A binder for this site on YwnA, an HTH-type transcriptional regulator from Xanthomonas, faced a mixed chemical problem. A helix presented small hydrophobic valines beside positively charged arginines, while the loops offered leucines, histidines, prolines and exposed backbone. Nonpolar surface had to be covered without leaving the polar groups around it unpartnered.

Target sequence: MKRNTQLSDVLHLLVHMAQHGEPMTSERMAACLQSHAVVVRRLLARLRDAQLVESTRGHGGGWQLARAPEAISLYDVYVALGEPLVLGHGVRGPHPDCAIERAVNDALDDGYRQAQAALAAQLQALTLRKLGQRVQRKLKQEQKTHAT

Starting minibinder, 92 residues: NPLLRYYFRRYRELAERLIRTMREQEAAEDRAEEVQERGRREGMTPESGARLERIFAELDRLEREARRLIAEADAVWAEIERLEAEEARRAQ

Here is the predicted structure of the unmutated complex.
């Protein structure tokens, strides 16, 4: 739940960084998200640890992409924000005495893995460059609609 | 098998502790969201920033604890599998 909001917020910031071309401060990015600079710095630190962004000090410093936008997949960002923590065998505990319970738990585990793989494939197919291009096309389309 | 029973009980205890840790994480995340929502309505302050920093430190500690519990539980499960395989071989 909160992970989807984090991913959307972070992707919004990263597309803005890619299009802006100059380092951006945490405060400017926090204003864009209507968030606190502390929250933005936490998110950016995770991305820095994953080598997707870098920070610079001094006058004109801030945050910028560490890689070209075409070299960053949305999956790279998703992983950088942290994969879910799960037990490898769930909370089944002692061997269940019921074959139906075991079969249901196995089917749910399979469904979860298939959903994760489908999500990963979709996110790997998109880069920040492609996302930015999609955003630009949407913005131009909305400008034409309102200008008619 | 008393050794198997011991490891099953150990696994359950670790899983229960992990569940409690995850509930604490969720509660801390809810508090952080509440601070941010209030900030959107009333303004972002240094005091709300300091509160967020404390909540994030708590979340980082809870994440380290959860990772440790998962690693321990996985190790315990590996012992269960080893012992069950030994029993299956002896029963042949």
């Amino acid at each position: 739940m909160k992970r989807n909001t984090q991913l959307s917020d972070v992707l919004h910031l990263l597309v803005h960084m890619a299009q802006h071309g100059e380092p951006m401060t945490s405060e400017r990015m926090a204003a864009c998200l209507q968030s606190h600079a502390v929250v933005v710095r936490r998110l950016l630190a995770r991305l820095r640890d994953a080598q997707l962004v870098e920070s610079t000090r001094g006058h004109g410093g801030g945050w910028q992409l560490a890689r070209a936008p075409e070299a960053i997949s949305l999956y790279d960002v998703y992983v950088a924000l942290g994969e879910p923590l799960v037990l490898g065998h769930g909370v089944r505990g002692p061997h269940p005495d019921c074959a139906i319970e075991r079969a249901v738990n196995d089917a749910l585990d399979d469904g979860y893995r298939q959903a994760q793989a489908a999500l990963a494939a979709q996110l790997q197919a998109l880069t920040l460059r492609k996302l930015g291009q999609r955003v630009q096309r949407k913005l131009k389309q909305e400008q034409k609609t309102h200008a008619t | 098998n008393p050794l198997l029973r011991y490891y099953f009980r150990r696994y359950r205890e670790l899983a229960e502790r992990l569940i409690r840790t995850m509930r604490e994480q969720e509660a801390a995340e809810d508090r952080a969201e509440e601070v941010q929502e209030r900030g959107r309505r009333e303004g972002m302050t240094p005091e709300s920033g300091a509160r967020l920093e404390r909540i994030f430190a708590e979340l980082d500690r809870l994440e380290r604890e959860a990772r440790r519990l998962i690693a321990e539980a996985d190790a315990v499960w590996a012992e269960i599998e080893r012992l069950e395989a030994e029993e299956a071989r002896r029963a042949q």

Every structure and every effect on binding here was computed, not measured.

The binder met the target with two helices and their connecting loop. The starting sequence served as the first working design, and each variant was made from the working design of the moment, which was replaced only when predicted binding improved.

Once R40L+M44H+F56E was introduced, the binder became weaker in the prediction. No reliable pose emerged, leaving only the old contacts to interpret. Binder Arg40 had hydrogen-bonded to the backbone of target Gln34, Met44 had rested on target Ser35 and His36, and Phe56 on helix 2 had covered target Val38, Val39 and Arg42. A carboxylate probably suited those valines poorly, despite the nearby arginine.

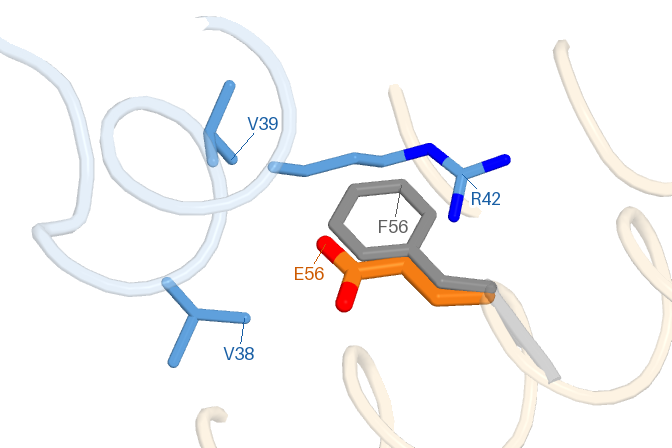
F56E laid onto the earlier pose, with the old side chain gray, the new one orange, and target Val38, Val39 and Arg42 blue. Dashes in these pictures mark polar contacts in a single prediction; only those that persist from model to model count as bonds in the text.

Applied to the working design, Q36R+D74L+W77L strongly disfavored predicted binding. The variant could not be placed with confidence. Binder Gln36 had hydrogen-bonded to target Ser35, Asp74 had grazed target Gly88, and Trp77 had both pressed against and hydrogen-bonded to target His89. Leucine could supply neither the broad face nor the NH donor of the indole, a plausible part of the loss.

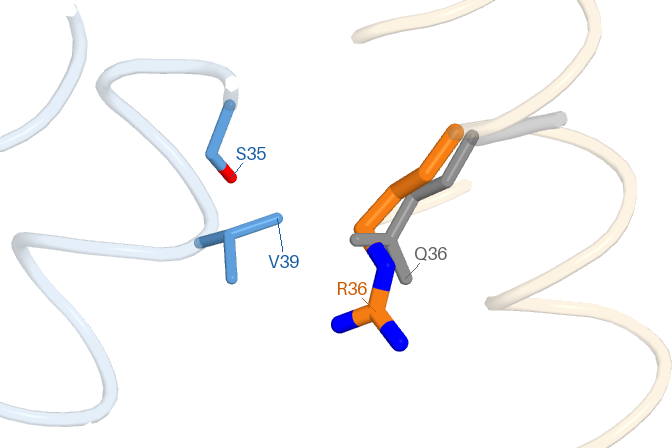
Q36R beside target Ser35 and Val39.

The binder with E26K+E29Y+L52A was predicted to underperform the working design by a wide margin. Its pose was uncertain. Neither helix 1 glutamate had held a steady target contact, whereas binder Leu52 had leaned on target His36. Alanine may have left a gap there, and the new lysine may have repelled target Lys2.

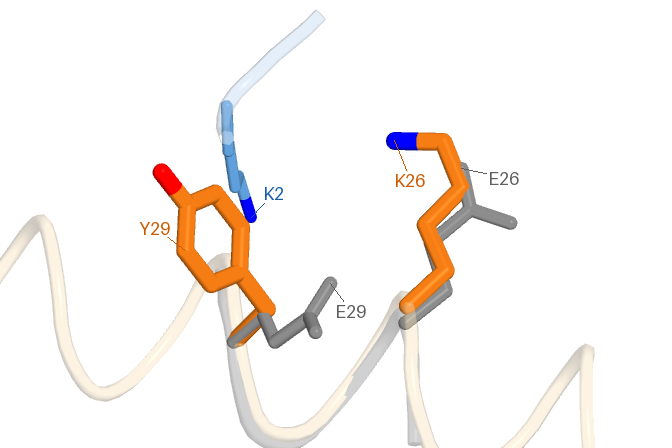
E26K and E29Y laid onto the earlier pose, with target Lys2.

With the working design as the baseline, R12V+I19V+E81V lowered computed affinity. Binder Ile19 had lain against target Val91, while Arg12 and Glu81 had only brushed target Pro94 and His89, respectively. No dependable structure resulted, but valine's shorter reach and modest helix propensity were both possible causes.

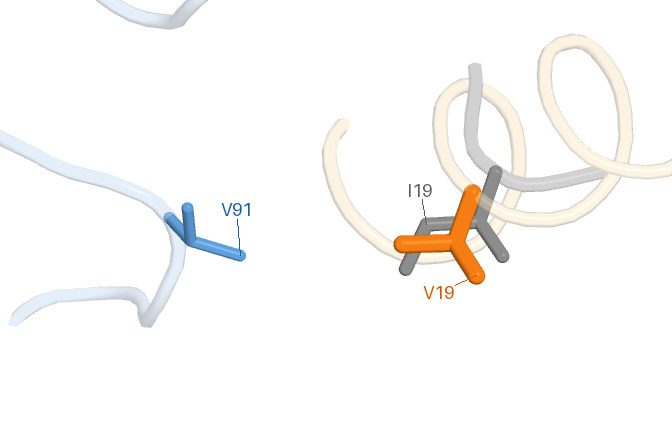
I19V beside target Val91.

When M22F+E26D+D60E was introduced, binding was predicted to weaken sharply. The pose was unresolved. Binder Asp60 had formed a salt bridge with target Arg42, Met22 had just reached target Leu85, and Glu26 had lacked a steady partner. Both acidic changes preserved charge, so altered reach or the bulk of the new ring seemed a likelier explanation.

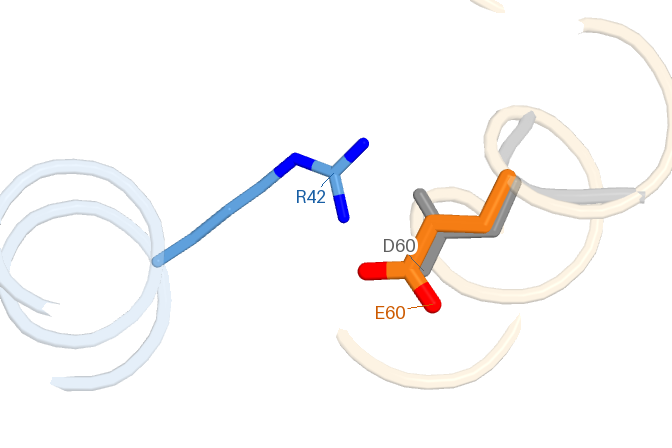
D60E laid onto the earlier pose, with target Arg42.

Once F8R+M44K+F56Y was made, the design became a much weaker predicted binder. It had no trustworthy pose. Charged side chains replaced binder Phe8, which had covered target Pro94 and His95, and binder Met44, which had lain on target Ser35 and His36. Tyrosine at binder position 56 added a hydroxyl near the target's valines. Making these nonpolar contacts more polar probably raised the cost of burying them.

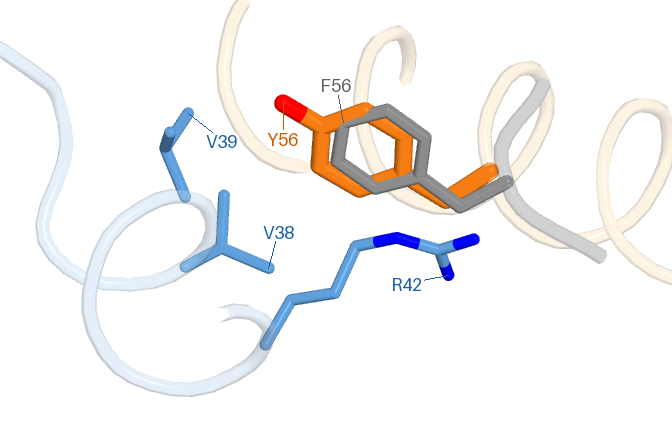
F56Y beside target Val38, Val39 and Arg42.

Applied alone to the working design, M44F favored predicted binding and was carried forward. From the binder's loop, Phe44 covered target Ser35 and His36 as methionine had, and its flat, rigid ring plausibly fitted the histidine better. Elsewhere, binder Glu26 gained a salt bridge to target Lys2, while binder Tyr11 reached target Leu87 and moved its hydrogen bond from the backbone of target Gly90 to that of His89.

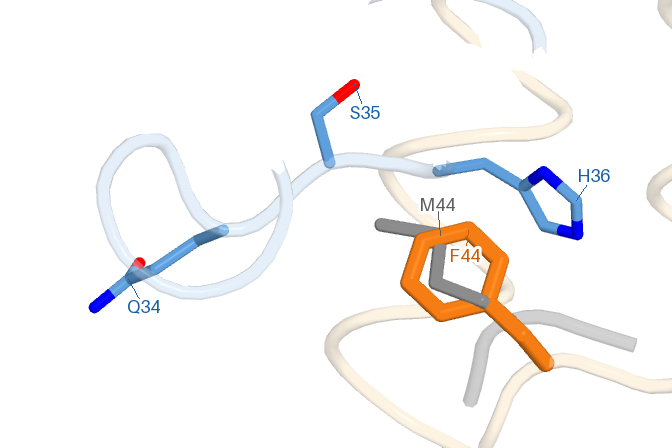
M44F beside target Gln34, Ser35 and His36.

The binder with Q36E roughly matched the working design in predicted binding, and the change was not kept. On helix 1, Glu36 preserved glutamine's contacts with target Ser35 and Val39 and added packing and a backbone hydrogen bond at target Met1. Losses elsewhere may have offset this, including the salt bridges from binder Glu26 to target Lys2 and from binder Glu84 to target Arg102.

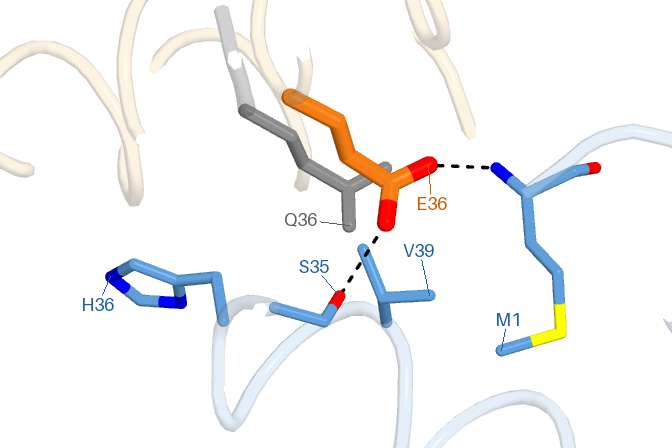
Q36E beside target Met1, Ser35, His36 and Val39.

Against the working design, Y11F+L18I+D60Q greatly lowered computed affinity. No convincing pose was found. Phenylalanine lacked the hydroxyl of binder Tyr11, which had been hydrogen-bonded to the target's His89 backbone, and neutral glutamine could not replace the salt bridge to target Arg42. Isoleucine also altered the branching of a side chain that had rested on target Leu87. Any of these could have contributed.

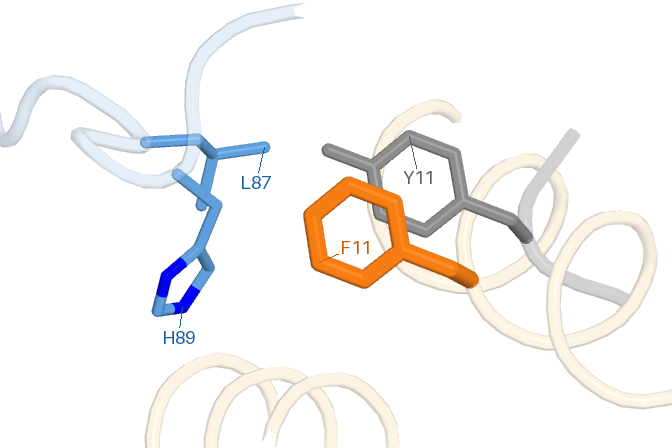
Y11F beside target Leu87 and His89.

When V35I+Q36E+F44P was introduced, modelled binding weakened greatly. Binder Pro44 still met target Ser35 and His36, and Ile35 skimmed that histidine, but Glu36 retained only target Val39. Binder Arg40 lost its hydrogen bond to the target's Gln34 backbone and paired with target Asp9. Since Q36E alone had been neutral, proline's smaller surface and constrained backbone were the suspected cause, although V35I was not excluded.

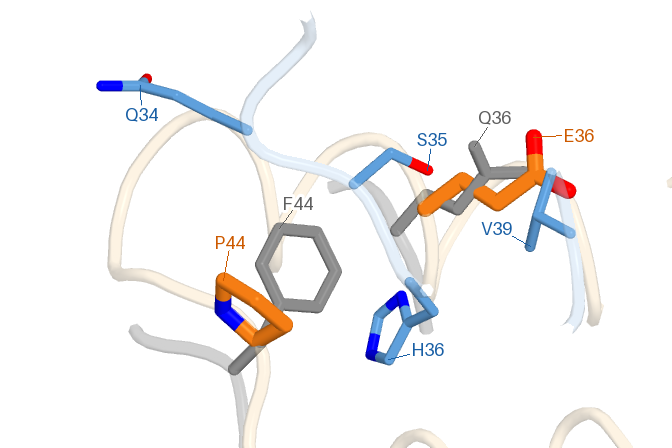
F44P and Q36E near target Gln34, Ser35, His36 and Val39, with the old binder laid onto the new pose.

Once Q36A+D74L+E84R was introduced, the binder became far weaker in the prediction. Its placement was unreliable. Alanine removed the side chain that had hydrogen-bonded to target Ser35, and leucine replaced an acid at the edge of target Gly88. Reversing the charge of binder Glu84 probably turned its attraction to target Arg102 into repulsion.

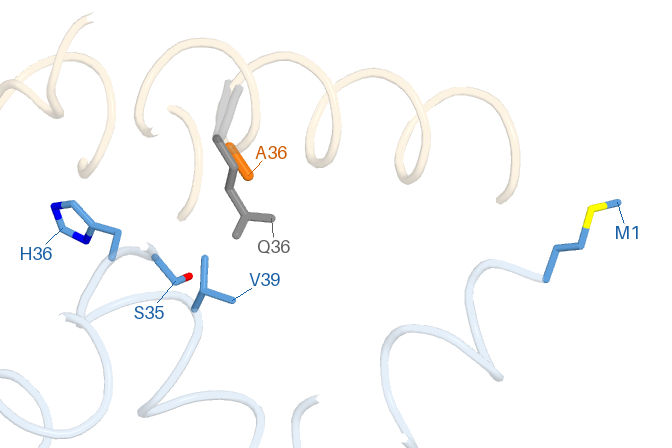
Q36A beside target Met1, Ser35, His36 and Val39.

Applied to the working design, E26H+Q36S+A73G disfavored computed binding. Binder His26 did not keep the pairing with target Lys2. Binder Ser36, apparently too short, lost the hydrogen bond to target Ser35 and scarcely reached Val39. Glycine gave up a marginal contact with target Leu87 and may have loosened helix 2.

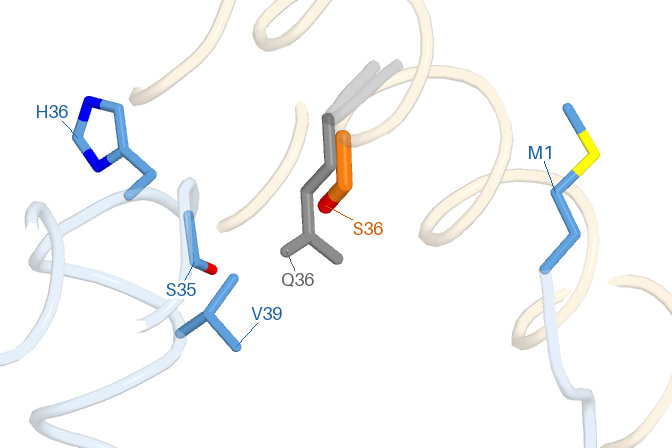
Q36S beside target Met1, Ser35, His36 and Val39.

The binder with I19F+M22Q+I70Y was predicted to outbind the working design and replaced it. On helix 2, Ile70 had contacted target Leu85, whereas Tyr70 spread across Leu85, Val86 and Leu87. On helix 1, Gln22 turned methionine's glancing contact into a hydrogen bond to the target's Leu85 backbone, while Phe19 merely brushed target Arg92. Covering this loop's side chains while satisfying its backbone offered a reasonable explanation, though no single change could be credited.

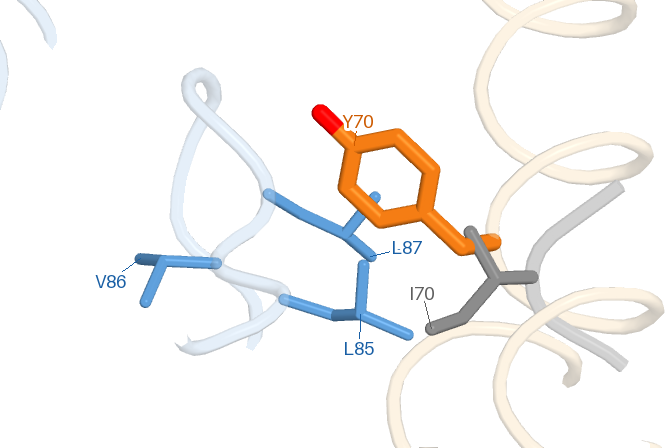
I70Y beside target Leu85, Val86 and Leu87.

With the new working design as the baseline, F8Y+Q36E+R67E raised predicted affinity, and all three changes were kept. Binder Phe8 had by then lain against target Pro96 and Arg102. Tyr8 covered target Val91, His95 and Pro96 and hydrogen-bonded to Arg102, suggesting a use for both ring and hydroxyl. Binder Glu36 again engaged target Met1, and position 67 stayed at the fringe of target Leu85. The individual contributions were not separated.

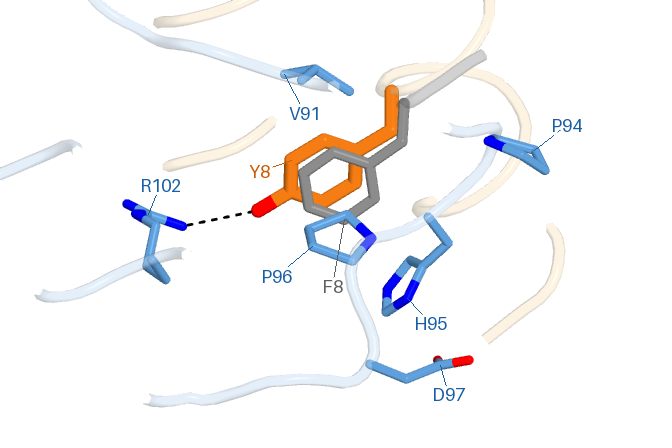
F8Y beside target Val91, His95, Pro96 and Arg102.

When Y11S+S48N+D60S was introduced, binding was predicted to weaken. The pose shifted, and binder Ser11 met target Pro94 in place of the Leu87, His89 and Val91 surface that tyrosine had covered. Binder Ser60 lost the salt bridge to target Arg42, while Asn48, like the serine before it, hardly reached target His36. New contacts with target Arg3 apparently did not compensate.

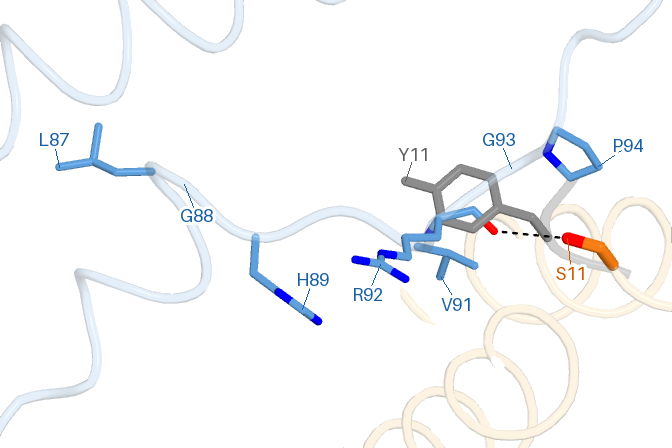
Y11S with target Leu87, His89, Val91 and Pro94.

Once Y8F+E63K+E67K was made, the design became a weaker predicted binder. Binder Glu63 had formed a salt bridge with target Arg46, whereas Lys63 brought a positive charge close to both Arg42 and Arg46, probably repelling them. In the displaced pose, binder Phe8 lay on target Pro96 and Asp97 without the hydrogen bond to Arg102, and binder Lys67 had no steady partner.

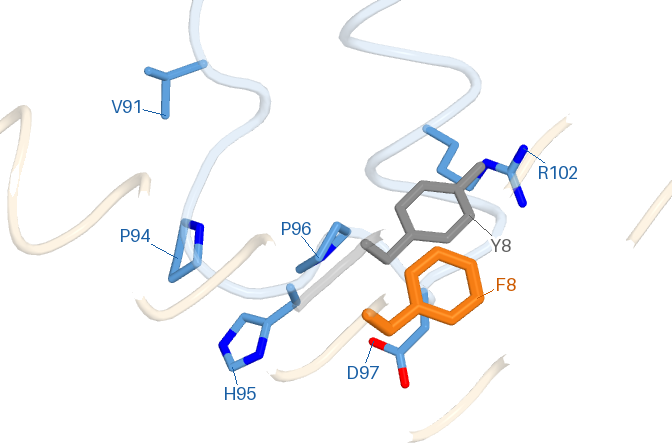
Y8F beside target His95, Pro96, Asp97 and Arg102.

Applied to the working design, Y11I+R40Y+Y70I strongly disfavored modelled binding. The geometry of the complex was left uncertain. Both binder tyrosines had covered the target loop around Leu87, which isoleucines probably could not span as well. Replacing binder Arg40 also put its hydrogen bond to the target's Gln34 backbone at risk.

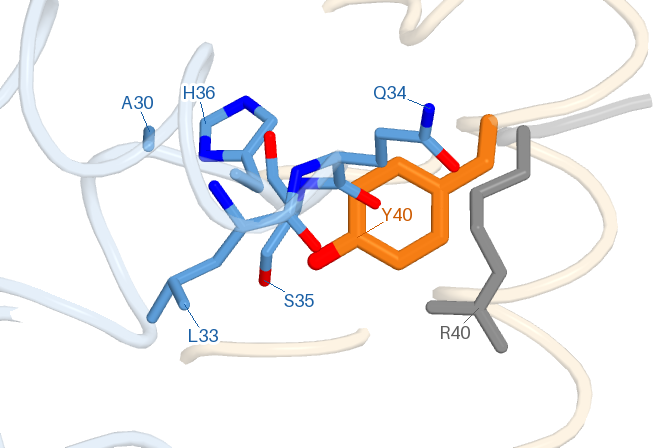
R40Y laid onto the earlier pose, with target Leu33, Gln34, Ser35 and His36.

The binder with E13R+T45A+E67K outbound the working design in the prediction and took its place. Binder position 13 had no steady target contact before or after, Ala45 lost threonine's faint contact with target His36, and Lys67 only skirted target Leu85. The contacts did not explain the gain.

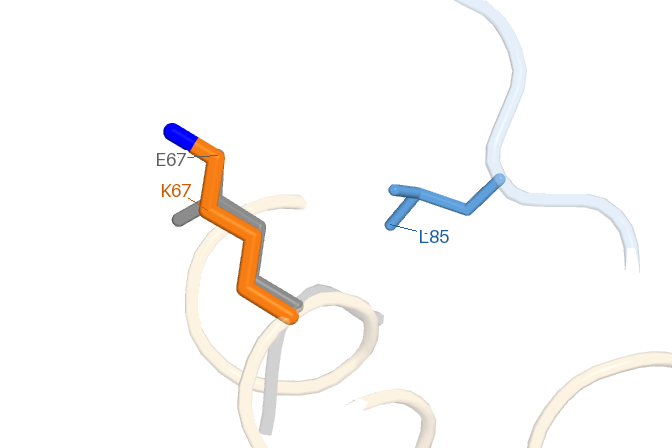
E67K beside target Leu85.

With that working design as the baseline, Y11D+F44P+G49A greatly lowered predicted affinity. The binder shifted, and its Asp11 left target Leu87, His89 and Val91 for Pro94 and the His95 backbone. Binder Pro44 lost hold of target Ser35 and His36, while Ala49 kept glycine's marginal contacts with target His36 and Val38. Removing aromatic packing from both regions probably accounted for much of the loss.

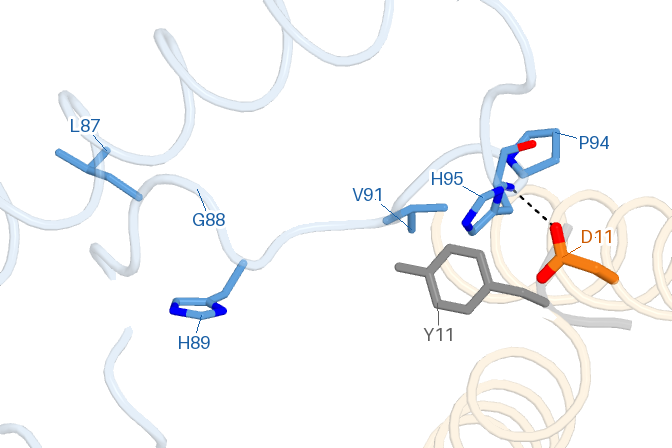
Y11D with target Leu87, His89, Val91, Pro94 and His95.

The best design overall carried F8Y+E13R+I19F+M22Q+Q36E+M44F+T45A+R67K+I70Y. It was predicted to bind far better than the start, with a confidently modelled interface.

Final sequence: NPLLRYYYRRYRRLAERLFRTQREQEAAEDRAEEVEERGRREGFAPESGARLERIFAELDRLEREAKRLYAEADAVWAEIERLEAEEARRAQ

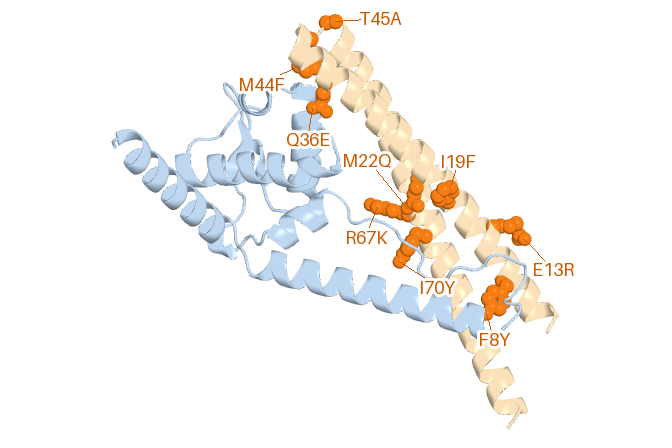
The final complex, with the target pale blue, the binder pale orange, and side chains that differ from the start as orange spheres.

The predictions favored broad aromatic side chains against the target's loops. Binder Tyr8 covered target Val91, His95 and Pro96 while hydrogen-bonding to Arg102, and binder Tyr11, Tyr70 and Trp77, along with Leu18, lined the target stretch from Leu85 to Val91. Binder Phe44, Leu52 and Phe56 supplied nonpolar cover around target His36, Val38 and Val39. Only Phe44 was isolated as an improvement, so the other preferences were inferred from grouped changes and modelled contacts.

Around that packing, the predictions favored acids at binder positions 60, 63 and 84, facing target Arg42, Arg46 and Arg102. They also favored polar side chains long enough to reach their hydrogen-bond partners: binder Gln22 and Arg40 for the backbone of target Leu85 and Gln34, and either glutamine or glutamate at binder position 36 for target Ser35. The features to avoid, judging by the variants predicted to bind worse, were positive charge opposite the target's arginines, small or charged replacements for the binder's aromatic contacts, short side chains at binder positions 36 and 52, and proline at binder position 44.